# Substitutions in a minibinder against a VirB7 lipoprotein

The starting design was an 80-residue minibinder directed at the putative type IV secretion system lipoprotein VirB7 of Mucispirillum.

Target sequence: MKKIILLILILFTVSACQSRMDVTDELKKTDGKIYHLTAPYKNTEITITFSGNRFSGFAGVNNYFGNIEINDNKIVITDIGRTRMGGPANIMKIEEDYIKSLQASNKLSVSNKELRIGDLKFIEK

Starting design: MSEFGKNMMKKVPEIEQNLEGHKVLLRPEPEGDKTYIFMIIDDEREFLVPEEDAERLLNAKSSQEFTEVTKKLLKKFLSQ

Predicted structure:
Amino acid sequence: MKKIILLILILFTVSACQSRMDVTDELKKTDGKIYHLTAPYKNTEITITFSGNRFSGFAGVNNYFGNIEINDNKIVITDIGRTRMGGPANIMKIEEDYIKSLQASNKLSVSNKELRIGDLKFIEK
Amino acid sequence: MSEFGKNMMKKVPEIEQNLEGHKVLLRPEPEGDKTYIFMIIDDEREFLVPEEDAERLLNAKSSQEFTEVTKKLLKKFLSQ
Repeated sequence: MKKIILLILILFTVSACQSRMDVTDELKKTDGKIYHLTAPYKNTEITITFSGNRFSGFAGVNNYFGNIEINDNKIVITDIGRTRMGGPANIMKIEEDYIKSLQASNKLSVSNKELRIGDLKFIEK
Repeated sequence: MSEFGKNMMKKVPEIEQNLEGHKVLLRPEPEGDKTYIFMIIDDEREFLVPEEDAERLLNAKSSQEFTEVTKKLLKKFLSQ
């Protein structure tokens, strides 16, 4: 591993306590909890729940599901699926934008009850 | 959900997945006691899912199992 090399580099760089956040451990913190979206889309019914590396939730009109792979301490969202039911146009637009933003995210972190996936912020309820 | 496949396939008009760079739609068409399932790939190619595989989709216990069956069908149909 690079741990010995990292220790030597820390001595010379003085920089960054790169606080090494382990995305696998962050994902484990989410297990079984229900997260409600708070940003960037306000006043939605959007939710996400994880079970291991799988997620599911409500995207505003449709239920959705998918998988998280972890590569090089980043997430990759794969195999996203959803029902294709119709709803109000404005809610369907938000749903589509949410799914696109979720699928494009490569970061995941948990602080207290706040979950962040890329630019998406959720609160545990 | 205790019966993922039945809830997904019998209660909605279509299920869409993004799989291996493809847009995959599964469209259930109930007819009496049977449910036929069509797979539409990239809004272009439509295939009738074989009866055995349709039953596996309808009886899938999880999204993981559902996705695995769908991926195998996708690979099969793309090779034709």

The binder laid its first strand and the preceding loop alongside the target, with Glu14, Glu16 and Asn18 making backbone hydrogen bonds to the target's Arg84, Arg82 and Ile80, respectively. The binder's Phe4, Met8, Ile15, Gln17 and Ser63 gathered around the target's Phe65, while its Leu19, Thr67 and Lys71 met the target's Asp79.

All structures and changes in binding described here were computed, and none was checked by experiment. Each mutant carried substitutions in the binder and was compared with the working design, the most favorable sequence up to that point.

## 1. Lys71Ser

Lys71, in the binder's third helix, formed a salt bridge with the target's Asp79. The predicted binding outlook for Lys71Ser was negative. Serine made no lasting contact, and the binder's Thr67 also lost touch with Asp79. A short, neutral side chain presumably could not replace lysine's reach and charge.

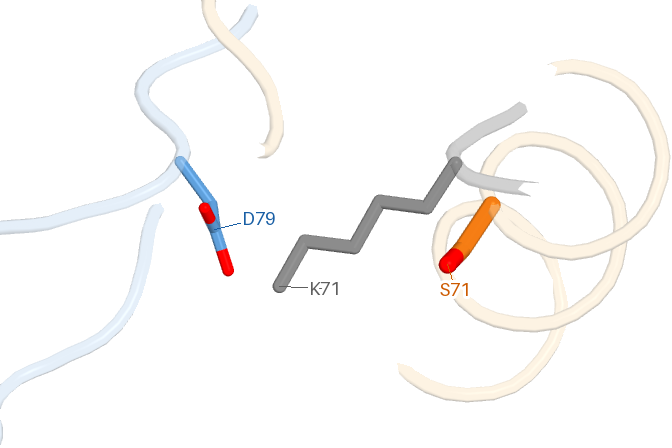
Lys71Ser near the target's Asp79, with the old side chain in gray, the new one in orange and target residues in blue. Each close-up shows one of several predicted models, with close polar atoms joined by dashes; the description keeps to bonds found in a majority of the models.

## 2. Glu16Phe

Glu16, in the first strand, paired its backbone with the target's Arg82, and both lay against and formed a salt bridge with the target's Arg84. With Glu16Phe in place, the binder was expected to bind far worse. No reliable arrangement of the complex emerged. An uncharged ring probably suited this arginine-rich site poorly.

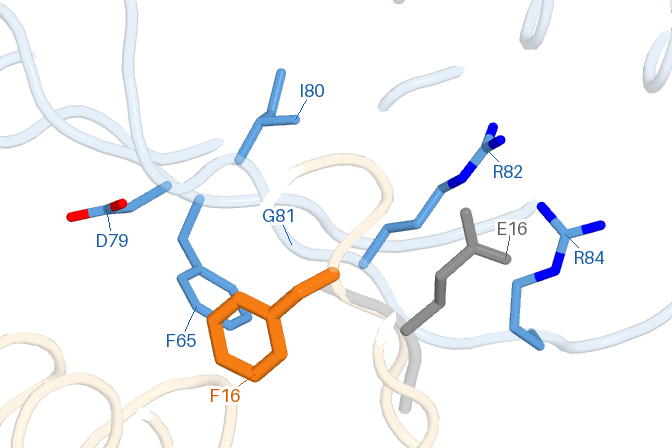
Glu16Phe overlaid on the earlier pose, near target residues including Arg82 and Arg84.

## 3. Glu16Trp

Tryptophan replaced the same glutamate beside the target's Arg82 and Arg84. Predicted affinity fell far below that of the working design, and the binder's placement was uncertain. Tryptophan can stack against arginine, but that apparently did not make up for the carboxylate.

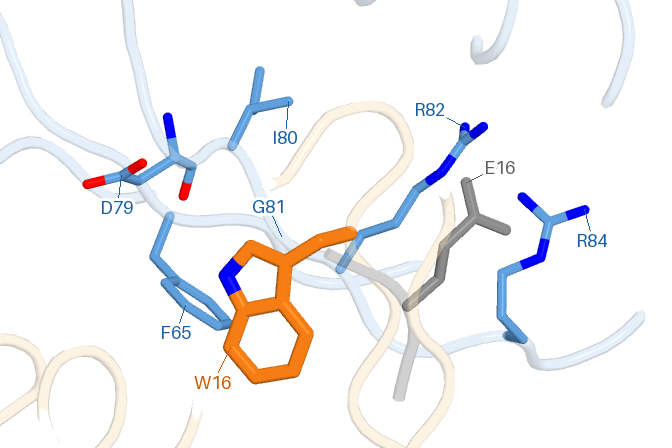
Glu16Trp superimposed on the earlier pose, with the target's Arg82 and Arg84 among the residues shown.

## 4. Glu16Lys + Asn18Leu

Both positions belonged to the paired strand, Glu16 bonding to the backbone of the target's Arg82 and Asn18 to that of its Ile80. Compared with the working design, the mutant gave much looser modelled binding and could not be placed dependably. Lysine may have been repelled by the target's arginines, although leucine's share could not be separated.

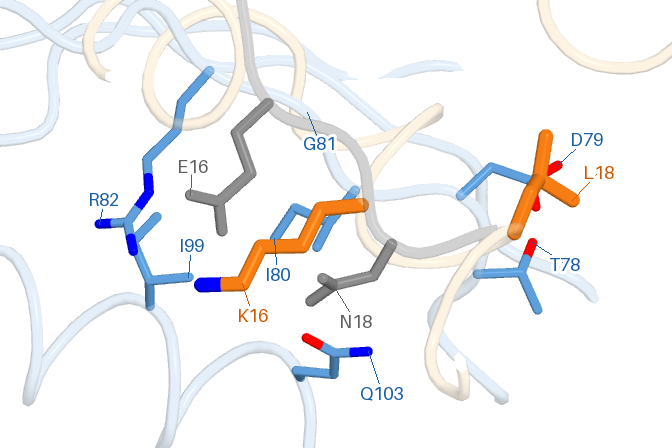
Glu16Lys + Asn18Leu laid onto the earlier pose, near target residues including Ile80, Arg82 and Gln103.

## 5. Leu19Asn + Ser63Asp

Leu19, in the first strand, rested against the target's Asp79, and Ser63, in the third helix, against its Phe65. For this mutant, the computed strength of binding shrank sharply, and the pose was unresolved. Losing leucine's nonpolar surface or putting a charge beside an aromatic ring could each have been responsible.

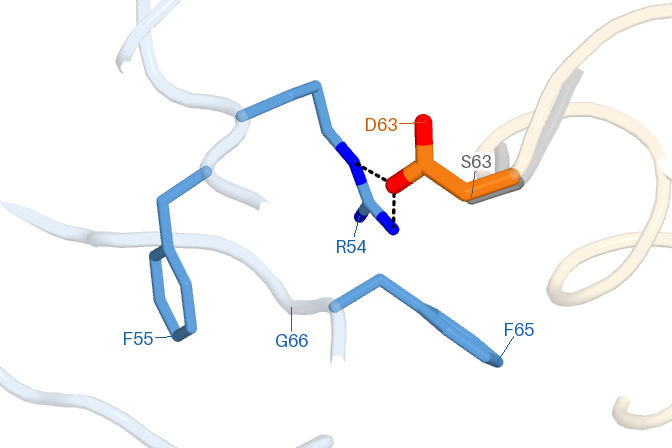
Ser63Asp with the target's Arg54, Phe55, Phe65 and Gly66.

## 6. Lys71His

Histidine replaced the lysine that paired with the target's Asp79. The model estimated that Lys71His diminished binding. Like serine, histidine held no persistent contact with the target. It is shorter than lysine and mostly uncharged at neutral pH, so both results suggested a need for a long, positive side chain.

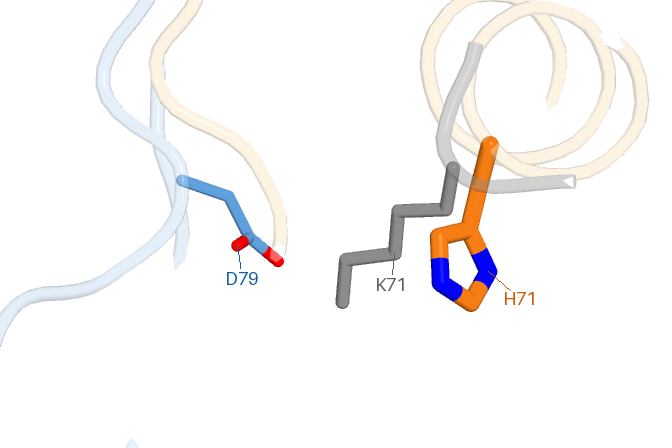
Lys71His beside the target's Asp79.

## 7. Glu14Ala

Glu14, in the loop before the first strand, leaned against the target's Arg84 and made a backbone hydrogen bond to it. The predicted outlook for binding was positive, and Glu14Ala entered the working design. Alanine kept only the backbone bond. The glutamate side chain seemed dispensable, but the contacts did not explain why removing it helped.

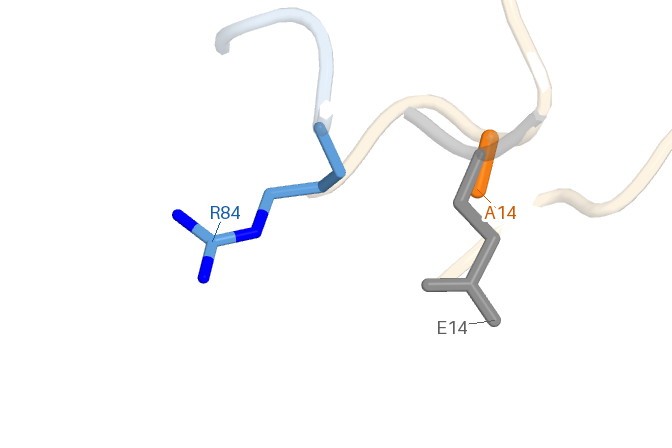
Glu14Ala beside the target's Arg84.

## 8. Asn18Met

In the new working design, Asn18 hydrogen-bonded to the target's Gln103 as well as to the backbone of its Ile80. With Asn18Met in place, the binder was expected to bind better, and the substitution was kept. Methionine preserved the backbone bond and nestled against Ile80. The Gln103 bond disappeared, as did one from the binder's Gln17 to the backbone of the target's Asp79. Nonpolar contact may have offset those losses in this setting.

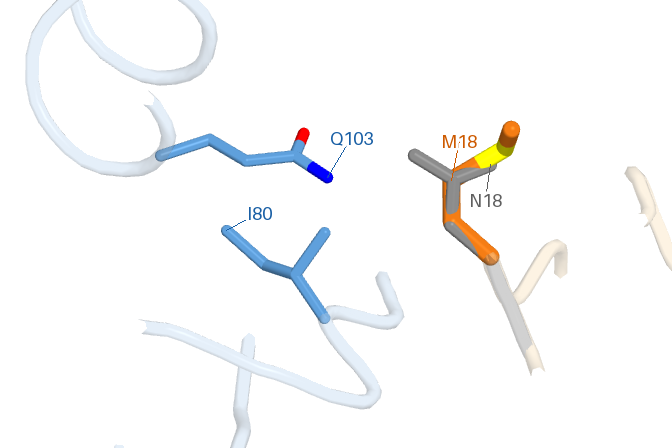
Asn18Met with the target's Ile80 and Gln103.

## 9. Glu16Ser + Leu19Glu

Glu16 touched the target's Arg82 and Arg84, though without a steady salt bridge in this working design, and Leu19 touched the target's Asp79. Predicted affinity dropped steeply, and no trustworthy pose was found. The mutant removed a negative charge near arginines and added one near an aspartate, and either could have been costly.

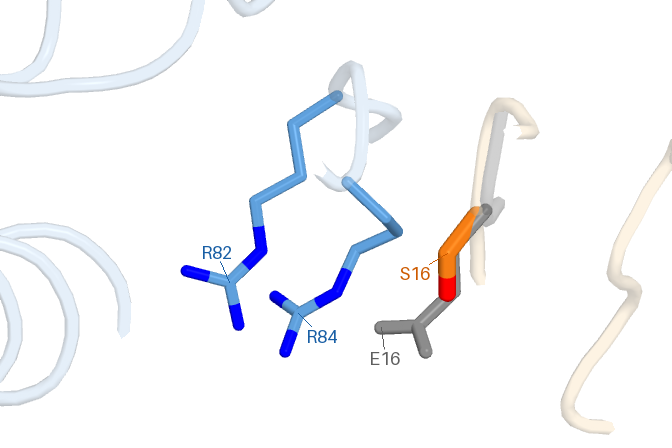
Glu16Ser overlaid on the earlier pose beside the target's Arg82 and Arg84.

## 10. Ile15Val + Gln17Met

In the first strand, Ile15 contacted the target's Phe65 and Thr83, and Gln17 its Phe65 and Gly81. The pair produced tighter modelled binding than the working design, and both were carried forward.

Valine only grazed the target's Phe65, Arg82 and Thr83, while methionine kept glutamine's partners. The binder's Met8 and Phe66 gained contact with the target's Phe65, and its Pro13 with the target's Arg84. A less polar setting for the Phe65 ring may have helped, but neither substitution could be credited alone.

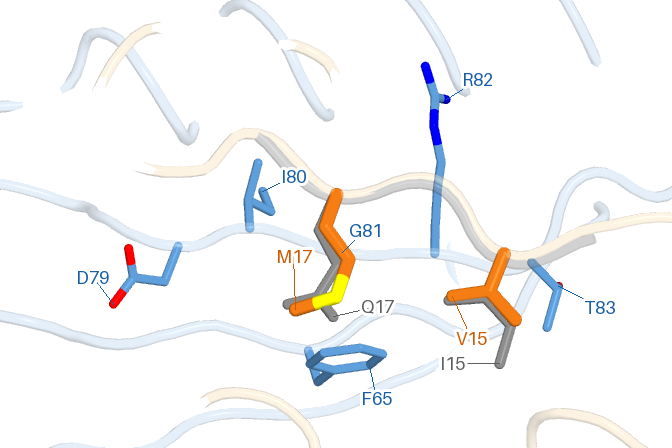
Ile15Val + Gln17Met near target residues including Phe65, Gly81 and Thr83.

## 11. Glu16Arg

Glu16 again formed a salt bridge with the target's Arg84, alongside its backbone bond to the target's Arg82. For Glu16Arg, the computed strength of binding shrank greatly, leaving the binder's position in doubt. This isolated charge reversal probably set like charges against one another.

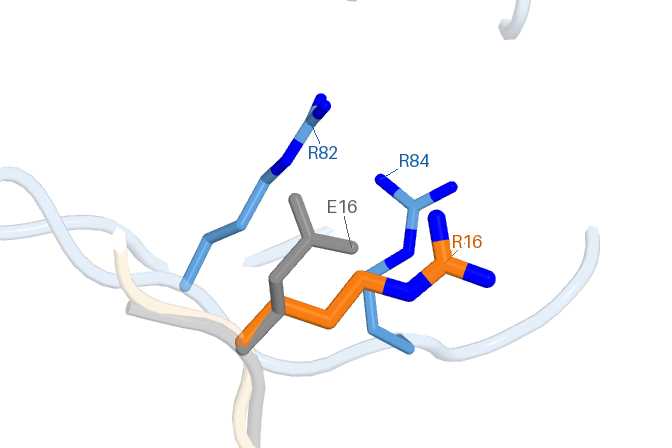
Glu16Arg superimposed on the earlier pose beside the target's Arg82 and Arg84.

## 12. Met18Thr

Met18 met the target's Ile80 through both backbone bonding and side-chain packing. The model estimated that Met18Thr left binding about the same, so methionine stayed. Threonine kept the hydrogen bond but lost the packing, suggesting that the backbone mattered more here.

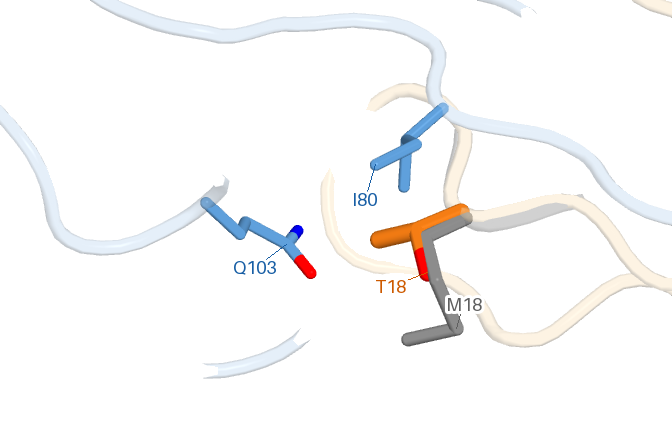
Met18Thr with the target's Ile80 and Gln103.

## 13. Met18Asn

This substitution restored the original asparagine in place of the methionine lying against the target's Ile80. The predicted binding outlook was neutral, and the working design stood. Asparagine retained the backbone bond and exchanged the packing for a hydrogen bond to the target's Gln103. Methionine's earlier advantage thus did not reappear once binder positions 15 and 17 had changed.

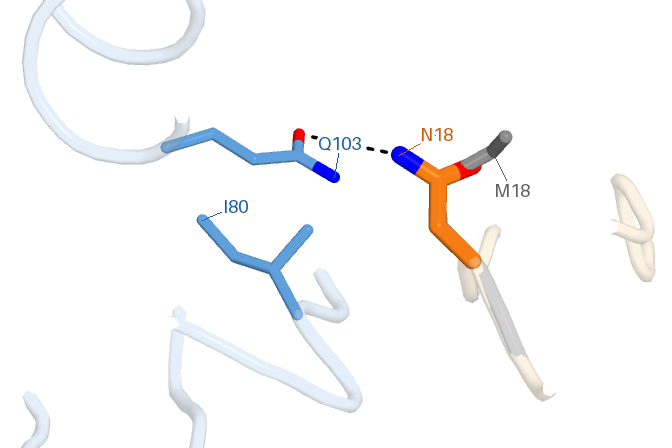
Met18Asn with the target's Ile80 and Gln103.

## 14. Glu16Ala + Met18Gly

These substitutions trimmed Glu16, which engaged the target's Arg82 and Arg84, and Met18, which engaged its Ile80. With both in place, the binder was expected to bind far worse, and it adopted no convincing pose. Loss of the carboxylate might have sufficed, though flexible glycine could also have loosened the strand.

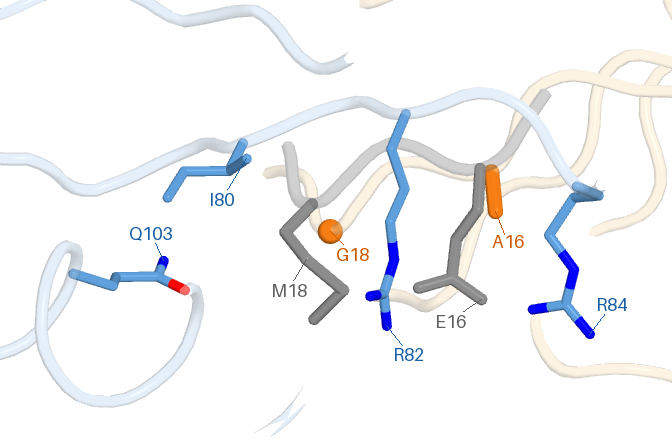
Glu16Ala + Met18Gly laid onto the earlier pose with the target's Ile80, Arg82, Arg84 and Gln103.

## 15. Phe4Trp + Phe66Tyr

Phe4, in the first helix, and Phe66, in the third, both pressed against the target's Phe65. Predicted affinity was diminished relative to the working design, and both new rings merely brushed Phe65.

The binder's Val12 lost the target's Thr83 and Met85, its Pro13 switched from the target's Arg84 to Thr83, and its Val15 gained contact with Phe65. Larger, more polar rings may have disturbed the fit, although their separate effects were unknown.

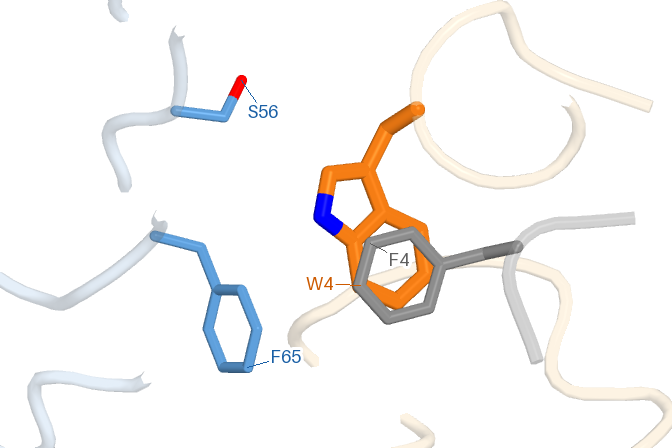
Phe4Trp near the target's Ser56 and Phe65, with the old binder overlaid on the new pose.

## 16. Met18Ile

Isoleucine replaced the methionine that bonded to and rested against the target's Ile80. The mutant gave roughly equivalent modelled binding and was not adopted. Isoleucine, also nonpolar, preserved both interactions. The salt bridge from the binder's Glu16 to the target's Arg84 lapsed, hinting that a nearby negative charge mattered more than one fixed pairing.

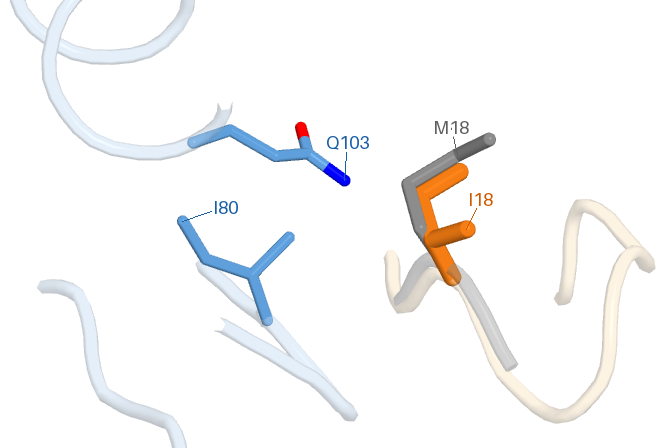
Met18Ile with the target's Ile80 and Gln103.

## 17. Glu16Trp

Tryptophan again replaced the glutamate that paired with the target's Arg82 and Arg84, now in the updated working design. The computed strength of binding shrank markedly. This time a pose was obtained, in which tryptophan kept the backbone bond and lay against both arginines. Such packing apparently could not stand in for complementary charge.

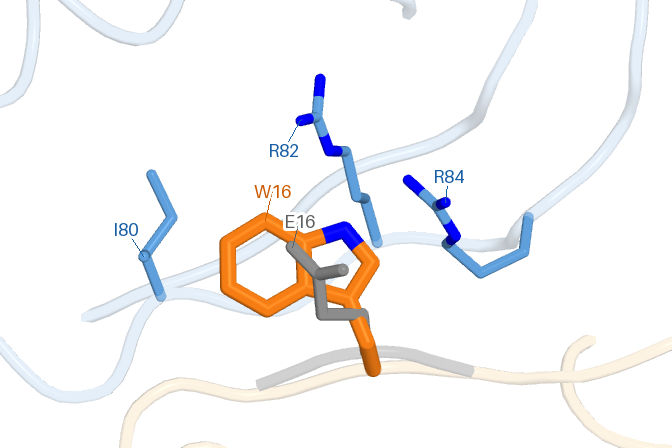
Glu16Trp with the target's Ile80, Arg82 and Arg84.

## 18. Leu58Lys

Leu58, in the second helix, had no regular contact with the target. The model estimated that Leu58Lys did not appreciably change binding, and leucine was retained. Lysine also stayed clear of the target. The contacts gained in mutant 10 by the binder's Met8, Pro13 and Phe66 disappeared, so they were probably not essential to that improvement.

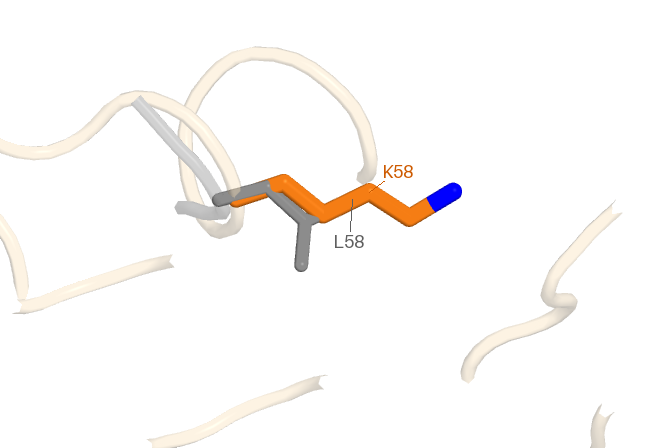
Leu58Lys, with no target residue close enough to be drawn.

## The final design and the target's preferences

The best design was mutant 10, carrying Glu14Ala + Ile15Val + Gln17Met + Asn18Met. It had a confidently modelled interface and was predicted to bind far better than the starting design.

Final design: MSEFGKNMMKKVPAVEMMLEGHKVLLRPEPEGDKTYIFMIIDDEREFLVPEEDAERLLNAKSSQEFTEVTKKLLKKFLSQ

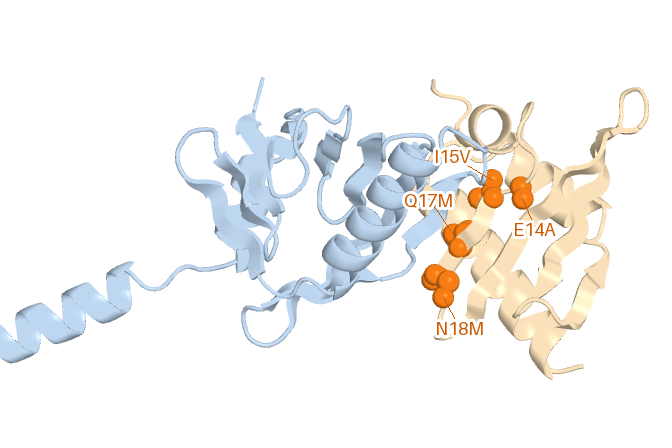
The final complex, with the target in pale blue, the binder in pale orange and side chains that differ from the start as orange spheres.

The predictions favored backbone pairing from binder positions 14, 16 and 18 to the target's Arg84, Arg82 and Ile80, supported by complementary charges. Glu16 belonged beside the target's arginines, since every mutant lacking it fared far worse. Lys71 suited the target's Asp79 better than serine or histidine did.

Around the target's Phe65, the predictions favored a largely nonpolar binder surface, with Val15 and Met17 together and phenylalanine kept at positions 4 and 66. Alanine was preferred to glutamate at binder position 14, while position 18 ultimately accepted methionine, isoleucine, threonine or asparagine.

The clearest changes to avoid were aromatic or positive side chains at binder position 16 and loss of the charge at 71. Polar or acidic replacements for Leu19, aspartate at 63, glycine at 18 and larger rings at 4 and 66 also warranted caution, although each was tested only in combination.